Designing a nanobody against a VapC family toxin

The target is a VapC family toxin from a type II toxin-antitoxin system of Prosthecobacter sp.

Target sequence: MRVFLDTNILLDVLEQRAPHDADSLNVLQCCGTRGHQVFMAWHSLANVFYIYGLKAGEATARKALQELLQVVTIATVGHEQALRAFTLGFTDLEDALQTVSAESCSAQCIITRNGPDFAASPVPVLTPVEFLLQYP

Its binding site is mostly helical, with leucine and valine side chains lying among polar and charged ones. The binder is a nanobody (VHH), with three variable loops called CDR1, CDR2 and CDR3.

Starting nanobody sequence: QVQLVESGGGLVQAGDSLRLSCAASGRDFILYPIGWFRQAPGKERERVASILWLTGDTDYADSVKGRFTISRDNAKRTLYLQMNTLKPEDTAVYYCAAEDYRGYFYWGQGTQVTVSS

Residues are numbered sequentially along each chain, not by an antibody scheme. All structures and effects here are computed predictions, judged at the interface, and none is measured.

1. Q: What does Arg102Gln, in the binder's CDR3, do to the starting design? A: It is predicted to leave binding about the same. Arg102 lies near the target's Arg34, another positive charge, whereas glutamine makes no lasting contact. Removing that possible repulsion brings no evident benefit, so the starting design is retained.

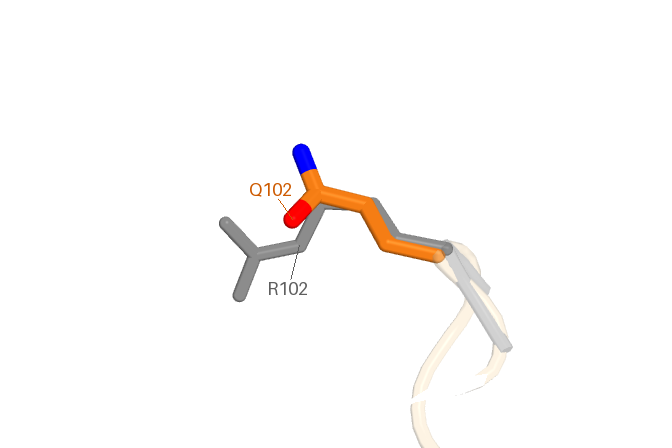
Arg102Gln, with the old binder laid onto the new pose, the old side chain gray and the new orange; target residues, blue in other close-ups, are too distant to be drawn. The close-ups each come from a single predicted structure, whose polar contacts are dashed; some don't hold up in repeat predictions, and the text doesn't count them.

2. Q: How does Leu31Phe, in CDR1, compare with the starting design? A: This substitution is predicted to boost binding, and the mutant becomes the best design so far. Like leucine, phenylalanine rests against the target's Leu28 and Val71 and hydrogen-bonds through its backbone to Gln29, but it trades packing against Gln29 for contact with Leu68. The larger ring probably fills this hydrophobic patch better. Other binder residues adjust: Asp28 meets target Gly32, Ile30 moves from target Gln70 to Glu67, and Leu54 leaves target Glu67 and Leu68 for Ala64.

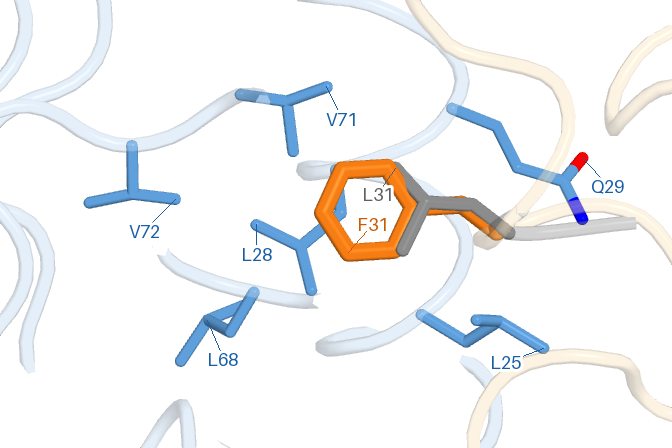
Leu31Phe among target residues Leu25, Leu28, Gln29, Leu68, Val71 and Val72.

3. Q: What follows from Arg27Gly in CDR1? A: It is predicted to diminish binding relative to the best design so far, so Arg27 stays. Arginine only grazes the target's Val71, and glycine has no stable contact. Elsewhere, binder Leu54 regains target Leu68 and binder Asn74 hydrogen-bonds to target Glu67. These contacts do not readily explain the loss, though glycine may make the loop too flexible.

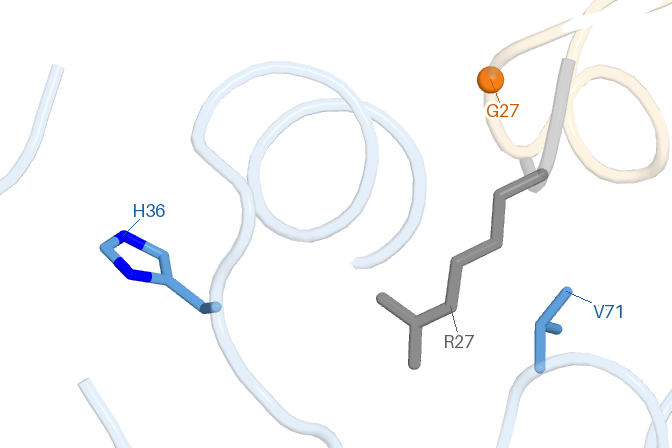
Arg27Gly beside target residues His36 and Val71.

4. Q: How does the CDR3 mutant Tyr101Arg fare? A: Binding is predicted to diminish sharply, and tyrosine is kept. Tyr101 lies against the target's Asn26, Gln29, Cys30 and Leu132, with a backbone hydrogen bond to Gln29. With arginine, the nanobody cannot be placed reliably on the target. A flexible, charged chain is probably a poor replacement for the broad ring on this surface.

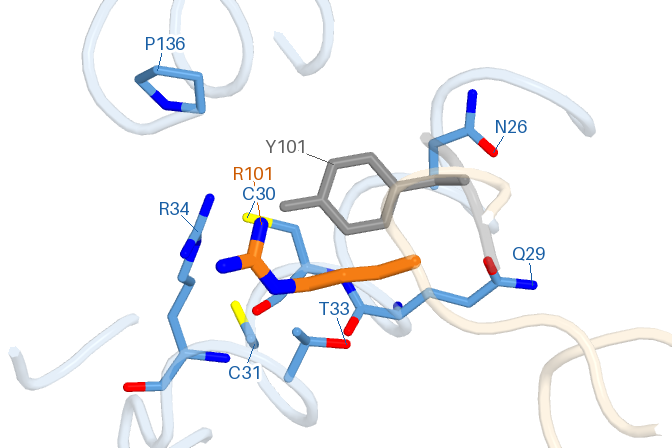
Tyr101Arg laid onto the earlier pose, with target residues including Asn26, Gln29, Cys30 and Arg34.

5. Q: What is the effect of Arg102Met in CDR3? A: Methionine is predicted to diminish binding greatly and is not adopted. It removes the positive charge near the target's Arg34, yet no dependable binding arrangement emerges. The contacts do not explain this. Since glutamine is tolerated in the starting design, the position may prefer a polar side chain.

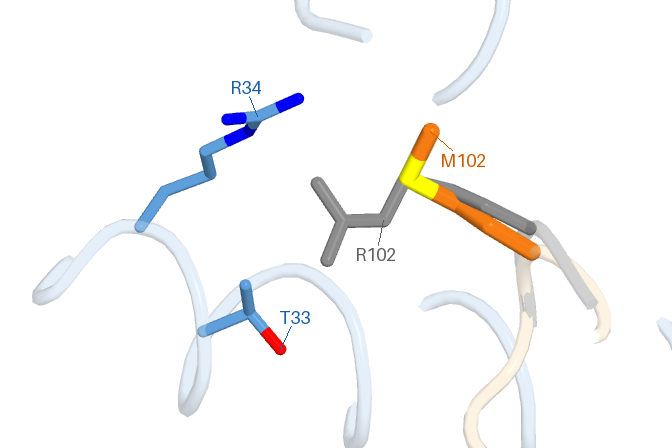
Arg102Met near target residues Thr33 and Arg34.

6. Q: What happens with Phe31Lys in CDR1? A: The mutant is predicted to have severely diminished binding, so Phe31 remains. The ring sits among the target's Leu28, Leu68 and Val71, while the lysine version has no clear placement. The likely cost is burying a charge among hydrophobic side chains that cannot replace the water around it.

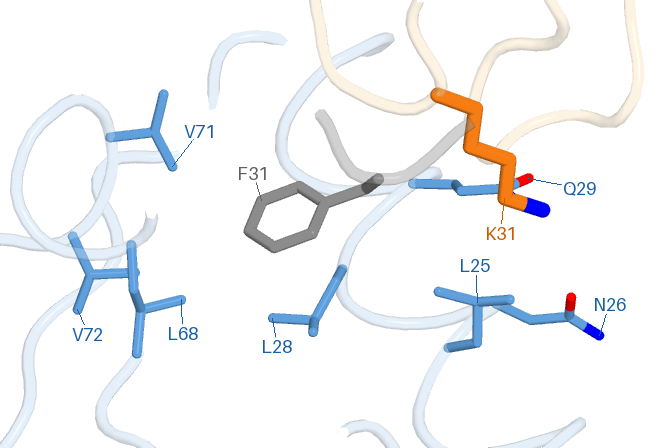
Phe31Lys laid onto the earlier pose, with target residues including Leu28, Gln29, Leu68 and Val71.

7. Q: How does Asp28Leu, in CDR1, affect the design? A: Predicted binding holds about level, and Asp28 is retained. Aspartate touches the target's Gly32, and leucine also reaches its Cys31 and Val71. Binder Arg27 gains contact with target Gly35 and a hydrogen bond to the backbone of target His36, while binder Phe31 reaches target Val72. Why these additions bring no advantage is unclear, but a wider contact area is not automatically a better one.

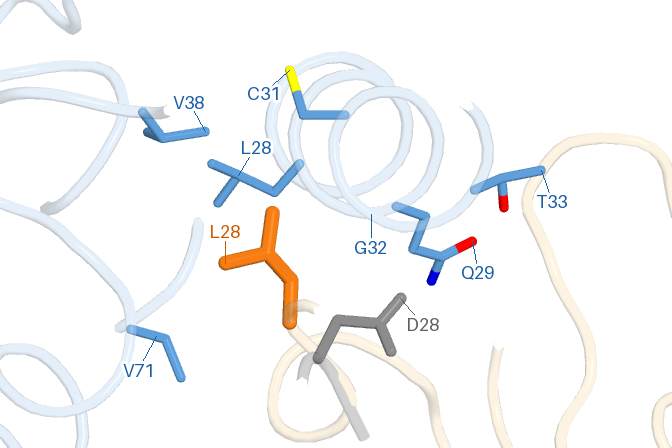
Asp28Leu with target residues including Cys31, Gly32 and Val71.

8. Q: What does Arg102Gly do in CDR3? A: It is predicted to diminish binding steeply, and arginine stays. The side chain beside the target's Arg34 is gone, and the nanobody's position becomes uncertain. Taken with glutamine and methionine, this suggests that a long polar side chain suits the position, perhaps by supporting the loop's shape while remaining exposed to water.

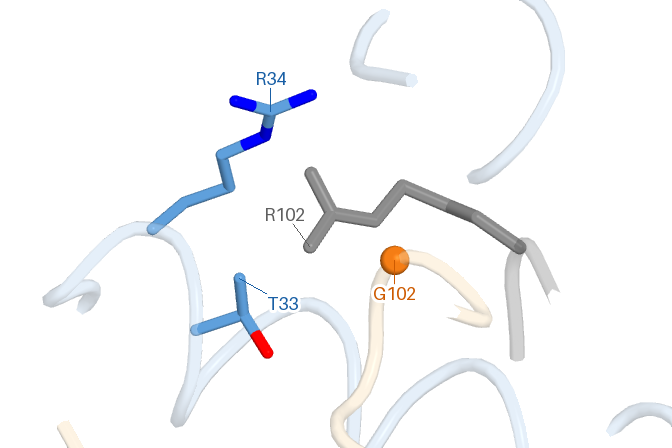
Arg102Gly laid onto the earlier pose, near target residues Thr33 and Arg34.

9. Q: What comes of Leu54Ile in CDR2? A: A boost in binding is predicted, and Ile54 joins Phe31 in the best design so far. Leucine contacts the target's Leu14 and Ala64; isoleucine keeps these and adds Leu68. Binder Asp28 also gains contact with target Val71. Leucine and isoleucine are equal in size, so the benefit probably comes from shape, with a branch nearer the backbone fitting this hydrophobic surface more closely.

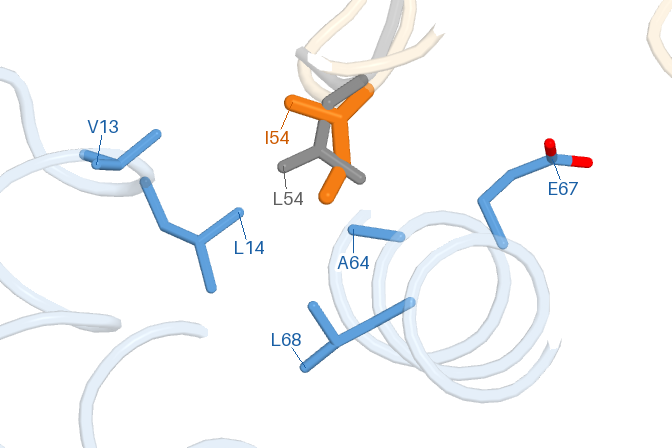
Leu54Ile among target residues Val13, Leu14, Ala64, Glu67 and Leu68.

10. Q: How does the CDR1 mutant Pro33Tyr fare? A: Tyrosine is predicted to boost binding and is carried forward with Phe31 and Ile54. Proline only brushes the target's Gln29, whereas tyrosine settles against its Leu25, plausibly covering hydrophobic surface that proline cannot reach. Binder Tyr101 also gains a hydrogen bond to target Arg34. The improvement comes despite losing the hydrogen bond from binder Tyr32 to target Thr33 and the salt bridge from binder Arg77 to target Glu67.

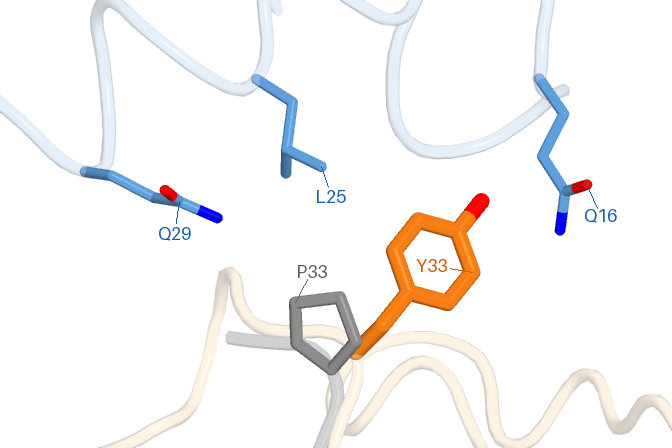
Pro33Tyr beside target residues Gln16, Leu25 and Gln29.

11. Q: What is the effect of Tyr32Leu in CDR1? A: Compared with the best design so far, binding is predicted to diminish, so Tyr32 is kept. Both side chains lean on the target's Gln29, and the binder's framework residue Asn74 gains contact with target Lys63. The contacts offer no clear cause, though a flat ring may cover the glutamine better than leucine does.

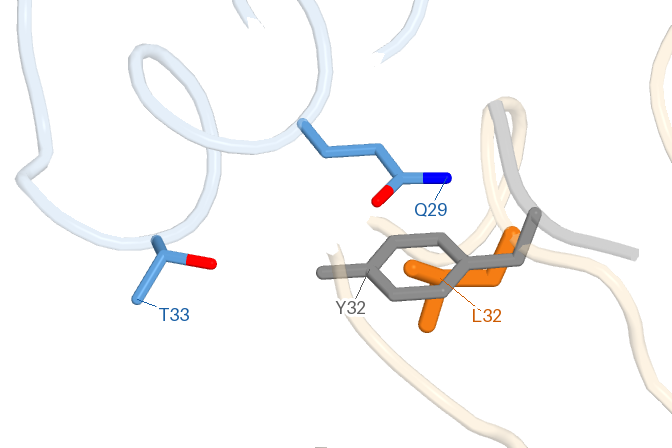
Tyr32Leu with target residues Gln29 and Thr33.

12. Q: What does Tyr32Ile do at the same position? A: This substitution is predicted to diminish binding greatly and is dropped. Where tyrosine lies against the target's Gln29, isoleucine yields no trustworthy arrangement to inspect. Both aliphatic replacements lose the ring, and isoleucine's branch beside the backbone may additionally strain the loop.

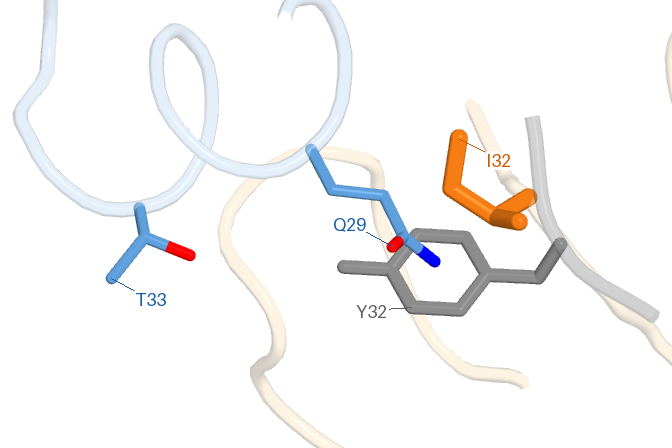
Tyr32Ile with target residues Gln29 and Thr33.

13. Q: What happens with Phe31Trp in CDR1? A: Little change in binding is predicted, and Phe31 stays. Tryptophan preserves the contacts with the target's Leu28, Leu68 and Val71 and the backbone hydrogen bond to Gln29, while extending to Leu10 and Val13. The patch appears to accept either aromatic ring, with no further reward for the extra bulk.

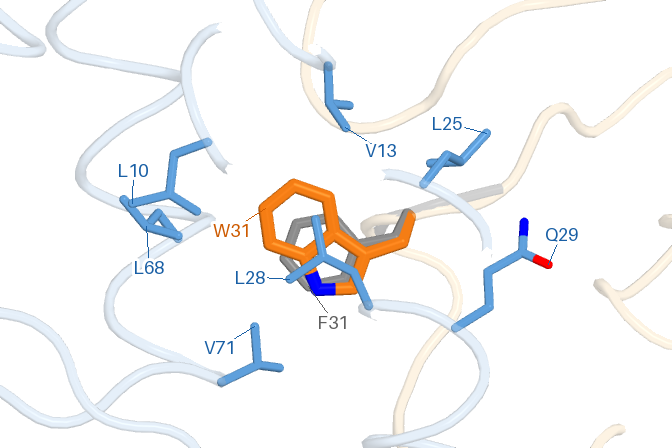
Phe31Trp with target residues including Leu10, Val13, Leu28, Leu68 and Val71.

14. Q: How does Leu52Ile, in CDR2, affect the design? A: It is predicted to diminish binding sharply, so leucine remains. Leu52 lightly touches the target's Val13, Gln16 and Leu25, while isoleucine skims only Gln16. Binder Ile54 loses target Ala64, and binder Asn74 loses its hydrogen bond to target Glu67, although binder Tyr32 regains its bond to target Thr33. Leu52 may help position its neighbors, which would make it more important than its faint contacts imply.

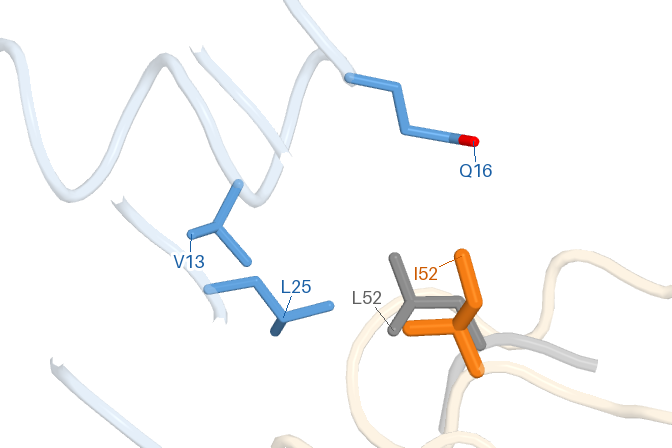
Leu52Ile near target residues Val13, Gln16 and Leu25.

15. Q: What follows from Leu52Asp at the same position? A: Greatly diminished binding is predicted, and the mutant is set aside. Leucine's light contacts with the target's Val13, Gln16 and Leu25 give way to a complex of uncertain geometry. A short, charged side chain probably supplies neither the shape nor the nonpolar surface suited to this spot.

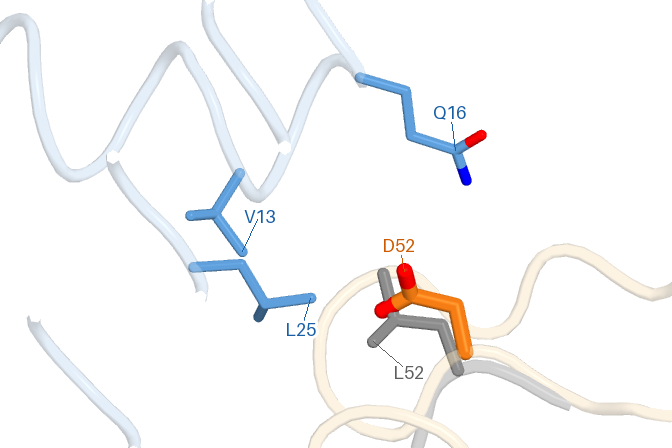
Leu52Asp laid onto the earlier pose, near target residues Val13, Gln16 and Leu25.

16. Q: What comes of Asp57Ser in CDR2? A: Binding is predicted to stay much as it is, and Asp57 is retained. Either residue hydrogen-bonds to the target's Gln16, and with serine present, binder Leu52 sits more firmly against target Gln16 and Leu25. The negative charge seems dispensable when a small polar group can maintain the bond.

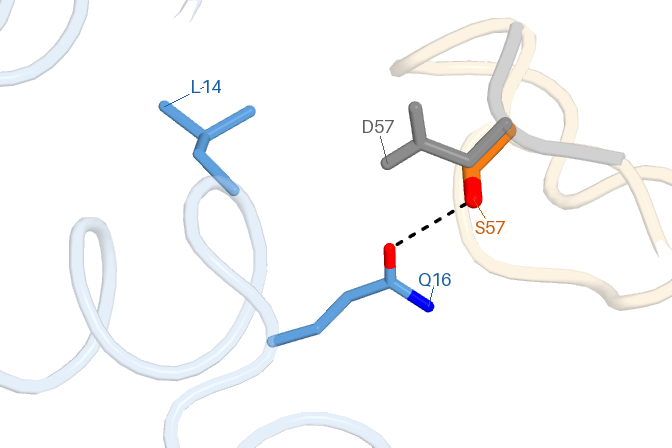
Asp57Ser beside target residues Leu14 and Gln16.

17. Q: How does the CDR2 mutant Trp53Arg fare? A: Arginine is predicted to diminish binding severely, so Trp53 stays. Tryptophan makes only glancing contact with the target's Glu67. Arginine instead lies against target Gln16 and hydrogen-bonds to it and to the backbone of target Val13, with the nanobody docked differently. The bulky ring may support the earlier orientation, and the new bonds apparently do not compensate for its loss.

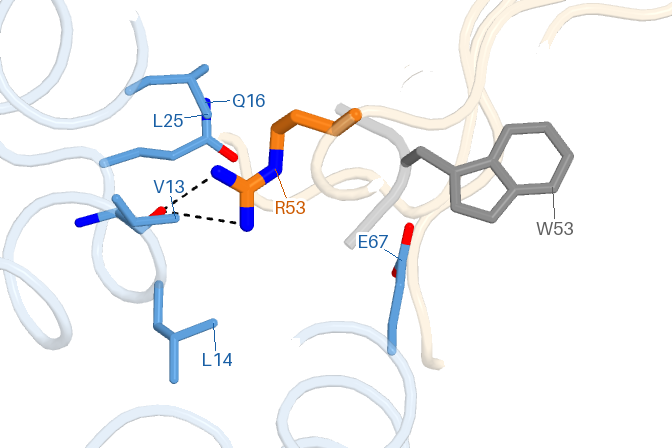
Trp53Arg with target residues Val13, Leu14, Gln16, Leu25 and Glu67.

18. Q: What does Ile54Thr do in CDR2? A: Binding is predicted to diminish steeply, and isoleucine is kept. Ile54 nestles against the target's Leu14, Ala64 and Leu68, whereas the threonine mutant cannot be positioned with confidence. Threonine branches in the same place but is smaller and carries a hydroxyl, suggesting that this patch needs hydrophobic bulk as well as shape.

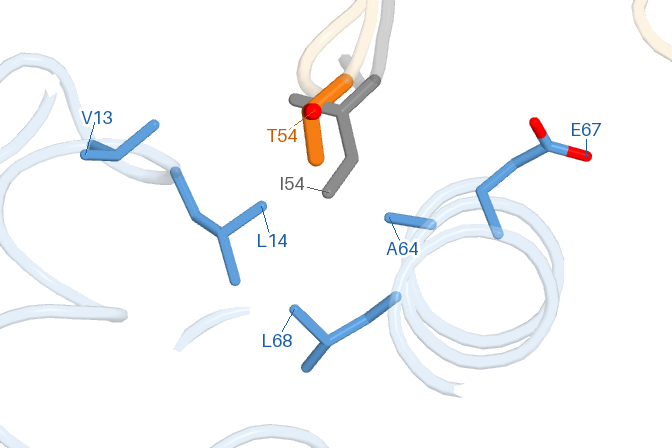
Ile54Thr laid onto the earlier pose, with target residues including Leu14, Ala64 and Leu68.

The best design overall is Leu31Phe/Pro33Tyr/Leu54Ile. Together, these substitutions are predicted to boost binding greatly over the starting nanobody, and the interface is modelled with confidence.

Final nanobody sequence: QVQLVESGGGLVQAGDSLRLSCAASGRDFIFYYIGWFRQAPGKERERVASILWITGDTDYADSVKGRFTISRDNAKRTLYLQMNTLKPEDTAVYYCAAEDYRGYFYWGQGTQVTVSS

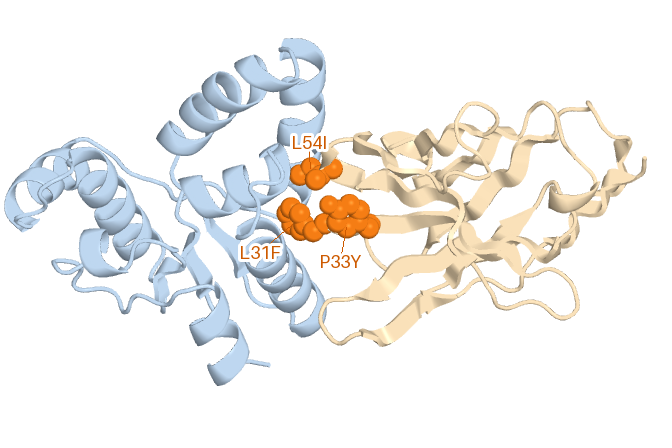
The whole final complex, with the target pale blue, the binder pale orange and the side chains of Leu31Phe/Pro33Tyr/Leu54Ile as orange spheres.

For this target, the predictions favor a binder that covers the hydrophobic helical surface with well-fitted side chains. That means an aromatic ring at binder position 31 against target Leu28, Leu68 and Val71, tyrosine at 33 against target Leu25, and isoleucine at 54 against target Leu14, Ala64 and Leu68. Around target Gln29, they favor the binder's Tyr32 and Tyr101, with backbone hydrogen bonds from positions 31 and 101. Aspartate or serine at binder position 57 supplies a hydrogen bond to target Gln16.

The predictions also favor keeping the binder's Leu52, Trp53 and Arg27, and a long polar residue at 102, although these make little direct contact. They disfavor lysine at 31, aspartate at 52, threonine at 54, arginine in place of the rings at 53 or 101, aliphatic replacements at 32, glycine at 27 or 102, and methionine at 102. Even a conservative substitution depends on its setting: exchanging leucine for isoleucine is predicted to boost binding at position 54 and to diminish it sharply at 52.